A nanobody against a Tremellomycetes thioesterase domain-containing protein

The starting design is a nanobody that lays its CDR loops and part of its framework across several strands and adjoining loops of a thioesterase domain-containing protein from Tremellomycetes. None of these binders has been made or assayed, and all structures and outcomes are computed.

Target sequence, possibly one domain of the protein: MACLRFLDKCWQTTLAKGGHDRNVLSSLRLLEARPGYLRGVFKIGGKHLNNHNTIHGGVILSLTDTITSLSLSTHGISAPTGVSVNISTEFVRPGGIDGSDLIIVGRVEQLGRTLAYTRCEFYTPPAPPAPPPVQTTTTTDTSASTPDGAGAGEVGLGLGKLVAYGSQTKFMGGAKPILRFSKDGEDEIPLEEQK

Starting nanobody: QVQLVESGGGLVQAGGSLRLSCAASGRISNALVLGWFRQAPGKERDIVAAILIIVGMEYYADSVKGRFTISRDNAKNTVYLQMNSLKPEDTAVYYCNANFLNRRRGGLYESWGQGTQVTVSS

Modelled complex:
């Protein structure tokens, strides 16, 4: 979990600065990270709603910026991760209401010396596992339910419906990794190629 | 693909000036970022300066701020690096770089020049 711990540090540092991310996006939690990949969850609250009482498109655009920027830190680059050159978001379905969660997956598509190109996708949470059948006798087994989060596997990802997708191009400004991570993100790898 | 060719390098005494040029075979006004990098022997290629075209900003590495100026001439499809108050540590091969949006699929492509040597003697 070295990659996730590093991203959590980057995110907490960003929140501590008290700007837009703190004021609007503080309910974002990071769930999984490995080189080039980030998954998080965002809790929708009342301050995030548009005039139709669903998540404001501007909040989703802000999350596009923040998640794709944090995705660059999966390669060991400290925040801030450069300057936004382009941010784009396409809305596909309503994003949710007060109290709903929104799952966000970020990916680094290209990481060059000058520019980085990143993408993200927004999903509703997966449906909860069905509860076990309830028996009408005194012999019940309600403990057999599958825990939440079981659908996060690579094949199915454990995701609901696509809500939105986006991309960001960032100018990296000479930013360099200070850490590297194993392919699964579990371990820190020494920087052996310093020149 | 846009081709980039650098020129204007050479030998100069410390405190002197040089102007690098980068001629492009296509429209540089279509780039997202135009930049100059340098590579000293045994070191990695590092960014020196860039123009962020859409954003309208210039970027300079701390080591060159106040001494180097990046500019462009869209009519000539040329990017320039004016280097003043040169120091021996500015000795390197200087590379021009341009980055473009791939309009068909998204993503980026970039072009590099082949480099021009700058040597600053003390």

Numbering is sequential along each chain and follows no antibody scheme. The target's Phe171 is surrounded by binder Val33, Ile47, Ala50, Leu52 and Tyr59, while its Leu115 meets binder Leu32, Val33, Asn99 and Leu108. Around this hydrophobic centre, binder Asp46 forms a salt bridge with target Lys176, binder Asn97 hydrogen-bonds to target Thr114, and the backbone of binder Leu108 bonds to target Gln110. Every edit is in the binder, and each step is compared with the running best.

Step 1, Leu52Lys/Val55Leu, scores below the starting design. In CDR2, Leu52 rests against target Val83 and Phe171, while Val55 grazes target Ser84 and Val85. The variant cannot be placed reliably, but burying a charge among nonpolar side chains is a plausible cost.

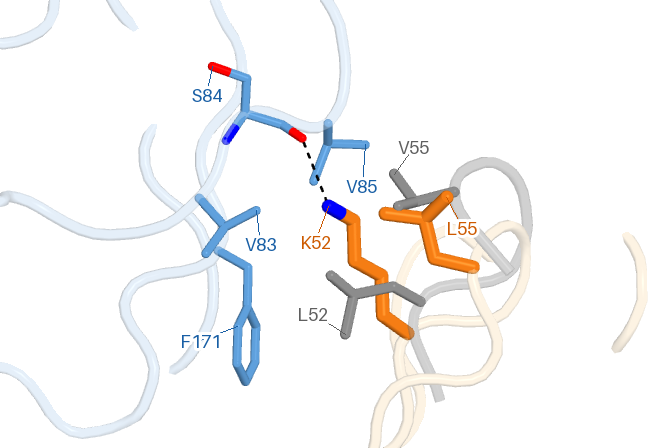
Leu52Lys/Val55Leu near target Val83, Ser84, Val85 and Phe171, with old side chains gray, new ones orange and target residues blue. Throughout, dashed lines are the polar contacts of just the one model drawn; the text goes by what most predictions agree on, which may be fewer bonds.

Step 2, Ala50Ile/Leu52Trp, is a poorer predicted binder. Both original residues touch target Phe171, and enlarging them together may crowd that ring, although no dependable pose confirms this.

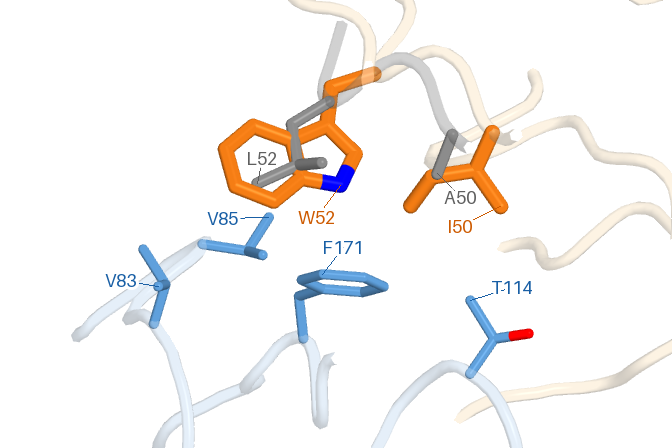
Ala50Ile/Leu52Trp beside target Val83, Val85, Thr114 and Phe171.

Step 3, Leu52Val/Tyr59Arg, is inferior by the score. Tyr59 in CDR2 lies against target Phe171 and Gly173 and hydrogen-bonds to the latter's backbone. Removing its ring while shortening residue 52 may leave Phe171 less covered, but the new contacts are uncertain.

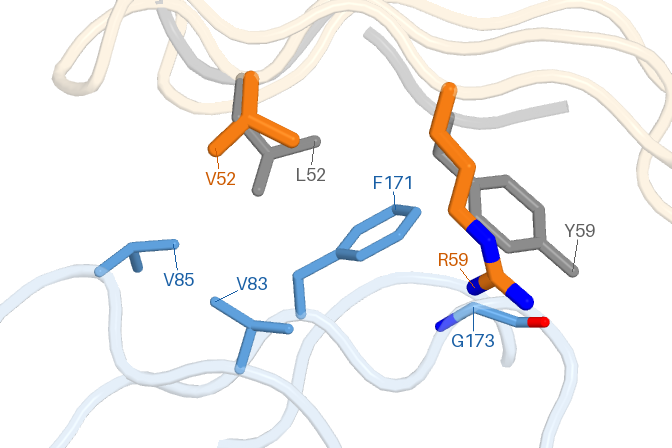
Leu52Val/Tyr59Arg with target Val83, Val85, Phe171 and Gly173.

Step 4, Asn97Arg/Asn99Ile/Gly107Ser/Leu108Tyr, is predicted to diminish binding. These CDR3 edits replace a hydrogen-bond partner of target Thr114 and add bulk around target Leu115 and Tyr117. No trustworthy pose emerges, and no single edit can be blamed.

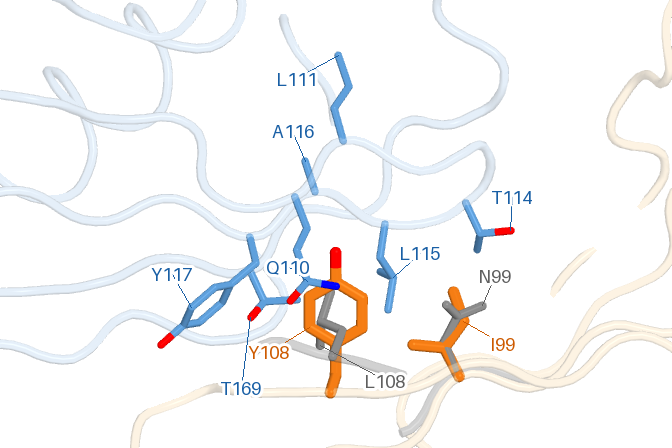
Leu108Tyr and Asn99Ile, laid onto the earlier pose, near target Gln110, Thr114, Leu115 and Tyr117.

In step 5, Tyr59Asp/Asn99Leu scores below the running best. Leucine could in principle suit target Leu115, which Asn99 touches, whereas aspartate puts a charge where a ring covered target Phe171. The placement is too uncertain to show either effect.

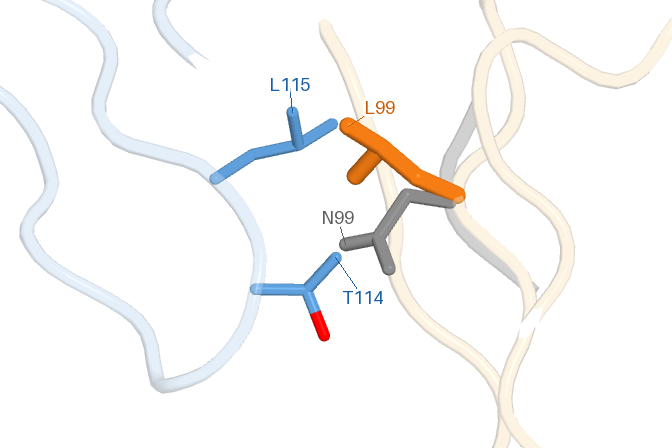
Asn99Leu, laid onto the earlier pose, beside target Thr114 and Leu115.

Step 6, Tyr59Phe/Asn97Gln/Asn99Leu/Leu108Ile, gives a poorer predicted binder. Though mostly conservative, the edits alter the groups bonding to target Gly173 and Thr114 and reshape those against target Leu115. Without a reliable pose, the cause stays open, and the starting design remains the running best.

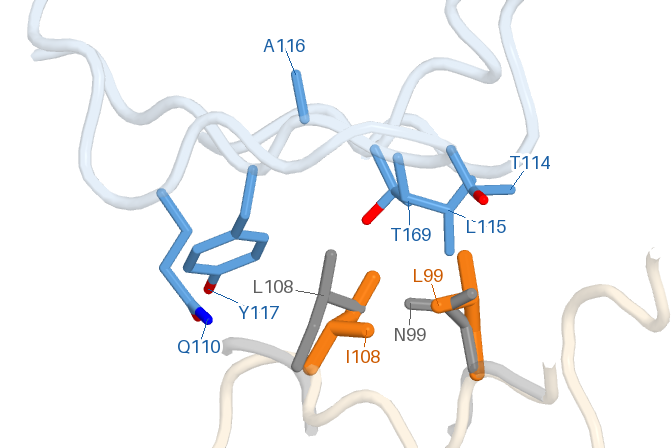
Leu108Ile and Asn99Leu, laid onto the earlier pose, with target Gln110, Leu115, Tyr117 and Thr169.

Step 7, Val55Leu/Leu101Phe, scores far above the starting design and is carried forward. Leu101 in CDR3 has no steady contact, whereas Phe101 packs against target Tyr117. Residue 55 stays peripheral, now brushing target Val83 and Ser84, and binder Leu108 trades packing on target Thr169 for target Gln110. The aromatic pairing is an attractive explanation, although this step does not separate the edits.

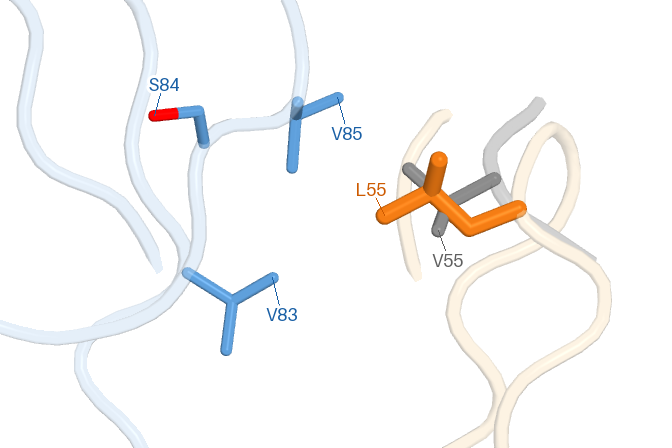
Val55Leu alongside target Val83, Ser84 and Val85.

Step 8, Leu32Ser/Gly106Phe, is far inferior by the score. Leu32 in CDR1 covers target Leu115, and Gly106 only skims target Tyr117. Serine may give up hydrophobic packing, and phenylalanine may strain CDR3, but the variant has no convincing pose.

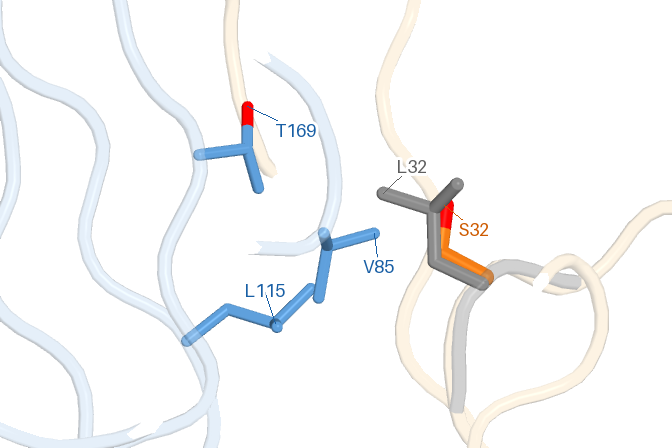
Leu32Ser near target Val85, Leu115 and Thr169.

Step 9, Leu52Ile/Asn99Thr, is predicted to boost binding, and both edits stay. Ile52 keeps contact with target Phe171 but leaves Val83, while Thr99 stays on target Leu115 and hydrogen-bonds to Thr114 as binder Asn97 loses that bond. Binder Phe37 and Ile47 gain packing on target Thr114 and Gly173 respectively, and the bond from binder Tyr59 moves to the backbone of target Gly174. The benefit may lie in this broader resettling.

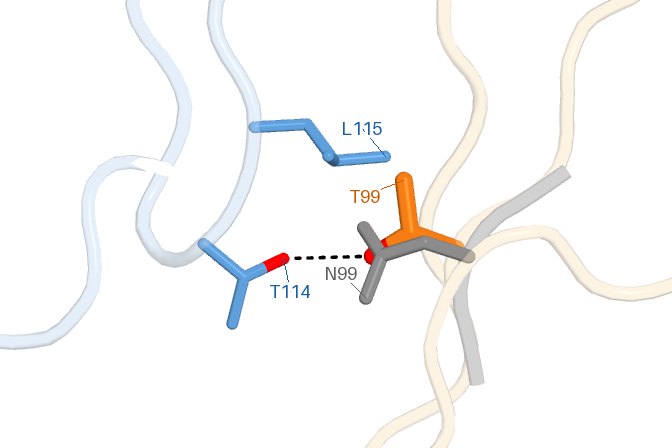
Asn99Thr beside target Thr114 and Leu115.

Step 10, Glu58Leu/Phe100Trp/Phe101Leu/Glu110Asp, is a much poorer predicted binder. Residues 58 and 100 have no steady contact before or after. Leu101 still reaches target Tyr117, but the shorter Asp110 loses a light touch on target Gly112 and Arg113. Binder Thr99 also loses its bond to target Thr114, and binder Trp112 comes off target Arg113, suggesting a loosened hold on that loop.

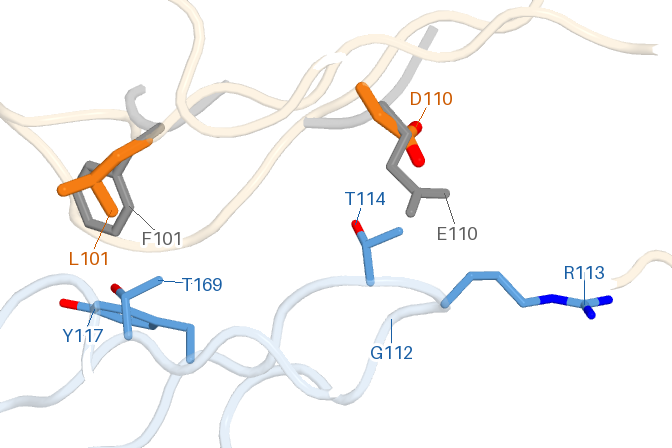
Phe101Leu and Glu110Asp with target Gly112, Arg113, Thr114 and Tyr117.

In step 11, Gly106Ala/Gly107Arg is superior by the score and becomes the running best. Ala106 only grazes target Tyr117, and Arg107 target Gln110, much as the glycines did, while binder Glu110 gains packing on target Arg113. Replacing glycines may steady CDR3, though the direct contacts explain little.

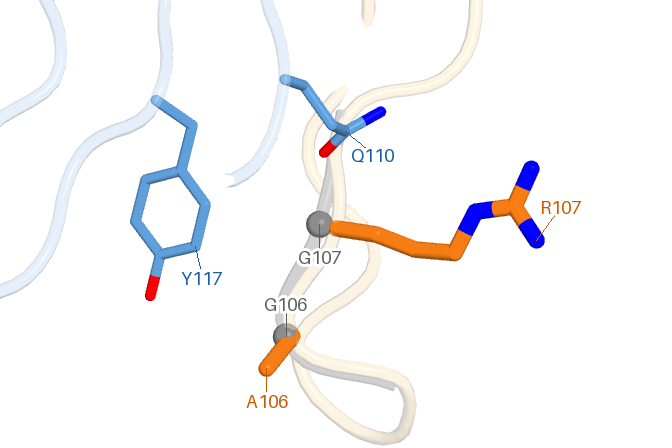
Gly106Ala/Gly107Arg near target Gln110 and Tyr117.

Step 12, Tyr59Asn/Phe101Trp/Arg107Ile/Leu108Ile, scores far below the running best. Trp101 keeps target Tyr117, and Ile107 gains packing on target Gln110. However, Asn59 loses target Gly173, binder Glu110 leaves target Arg113, and Ile108 keeps its backbone bond but no longer packs against target Gln110 or Ala116. The losses at 59 and 108 are plausible contributors.

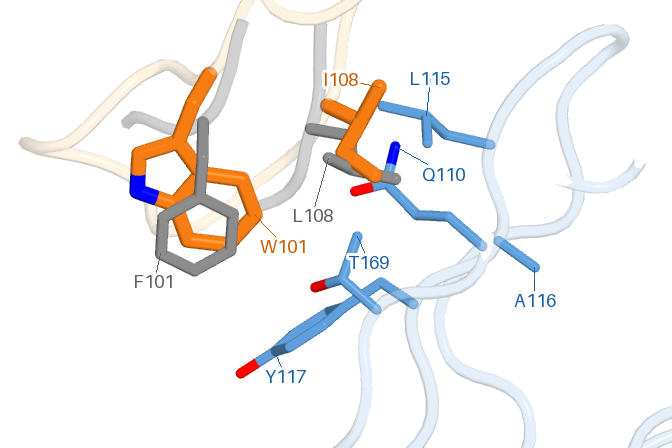
Leu108Ile and Phe101Trp with target Gln110, Leu115, Ala116 and Tyr117.

Step 13, Ser29Pro/Gly56Arg/Thr99Ala/Phe100Trp, yields a better predicted binder, and all its edits are kept. Residues 29 and 56 still make no steady contact. Ala99 retains target Leu115 without the bond to Thr114, Trp100 now brushes the same leucine, and binder Leu32 gains target Val85. Binder Glu110 loses its packing and hydrogen bond with target Arg113. These contacts do not clearly explain the gain, but the lost bonds appear dispensable.

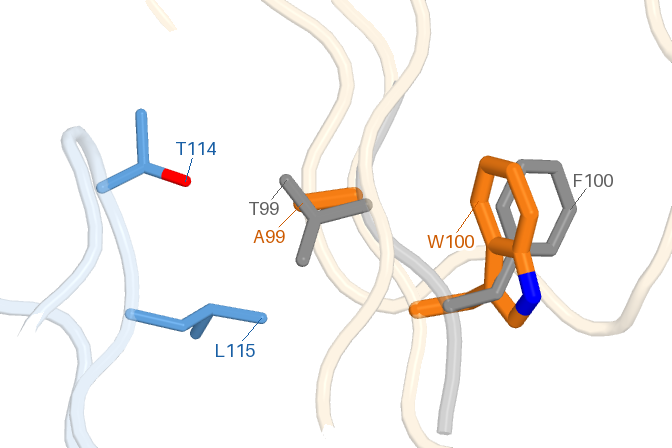
Thr99Ala and Phe100Trp beside target Thr114 and Leu115.

Step 14, Arg103Pro/Ala106Arg, scores about level with the running best and is not adopted. Pro103 gives up a faint contact with target Asn86, while Arg106 packs against target Tyr117, which alanine only skims. The changes may offset each other, or both may matter little.

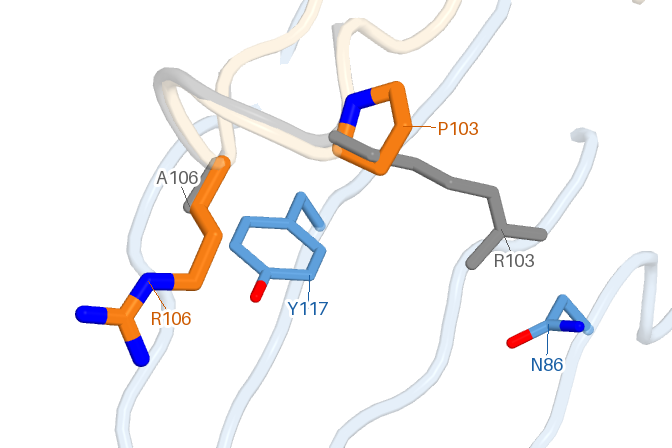
Arg103Pro/Ala106Arg near target Asn86 and Tyr117.

Step 15, Ala50Glu/Leu55Tyr, is predicted to diminish binding sharply. Ala50 sits against target Phe171, and Leu55 by now rests on target Val83. The variant's position is unresolved, but as in step 2, a larger residue 50 may not fit, here with the added cost of a buried charge. Tyrosine's bulk could also contribute.

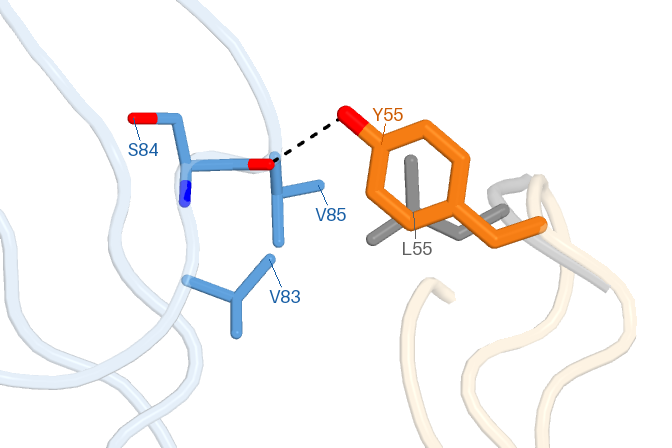
Leu55Tyr alongside target Val83, Ser84 and Val85.

Step 16, Arg107Lys/Leu108Asp, is far inferior by the score. Lys107 only grazes target Gln110, where arginine packs, and Asp108 keeps the backbone bond but loses target Ala116 and Tyr117. Target Thr114 gains binder Asn97 and Ala99 as partners and loses binder Phe37. A short, charged side chain at 108 probably suits this largely nonpolar patch poorly.

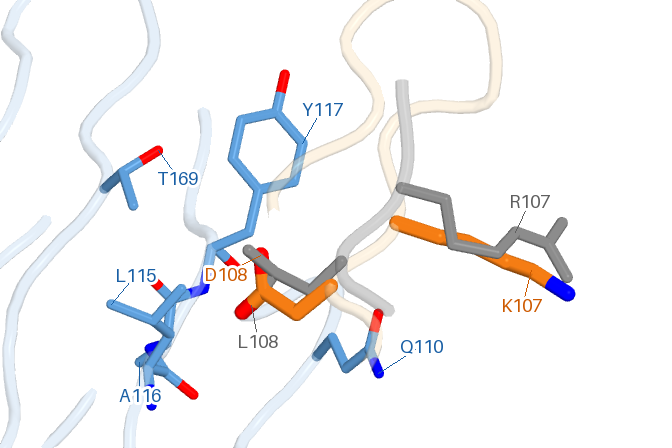
Arg107Lys/Leu108Asp with target Gln110, Leu115, Ala116 and Tyr117.

In step 17, Phe101Leu/Glu110Gln scores below the running best. Residue 101 still meets target Tyr117 and residue 110 still brushes target Arg113, so the contacts leave the drop unexplained. Losing either the ring or the negative charge near arginine could matter.

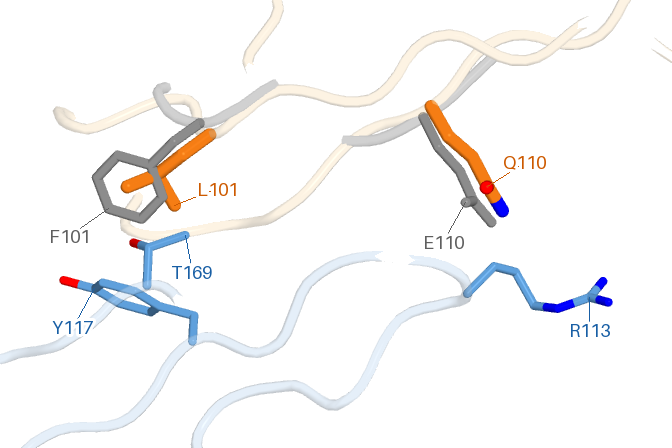
Phe101Leu/Glu110Gln near target Arg113, Tyr117 and Thr169.

The best design overall comes from step 13 and scores far above the start, with a confidently predicted interface. It carries Ser29Pro/Leu52Ile/Val55Leu/Gly56Arg/Asn99Ala/Phe100Trp/Leu101Phe/Gly106Ala/Gly107Arg.

Final nanobody: QVQLVESGGGLVQAGGSLRLSCAASGRIPNALVLGWFRQAPGKERDIVAAIIIILRMEYYADSVKGRFTISRDNAKNTVYLQMNSLKPEDTAVYYCNAAWFNRRRARLYESWGQGTQVTVSS

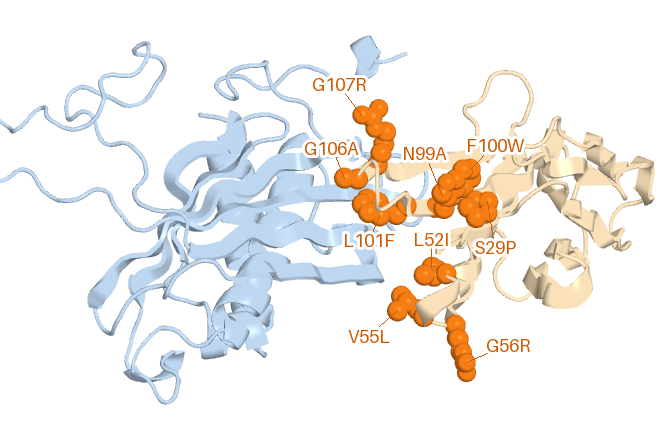
The whole final complex, with the target pale blue, the binder pale orange and side chains that differ from the start as orange spheres.

The predictions favor close hydrophobic cover of target Phe171, Leu115 and Tyr117, though every step combines edits, so preferences at single positions are inferred. Around target Phe171, they favor a binder with Val33, Ile47, a small Ala50, an aliphatic Ile52 and Tyr59, with Leu55 on nearby target Val83. Target Leu115 is suited by binder Leu32, Leu108 and a compact alanine or threonine at 99, and target Tyr117 by binder Phe101. At the rim, the favored binder holds target Gln110 with Arg107 and the Leu108 backbone, target Lys176 with Asp46, and target Arg113 with Phe37, Trp112 and the Arg45 backbone. The predictions disfavor designs that put charge at binder positions 50, 52, 59 or 108, add bulk at 50 or 52, make 32 polar, or replace Tyr59, Phe101 or Leu108, even with similar side chains.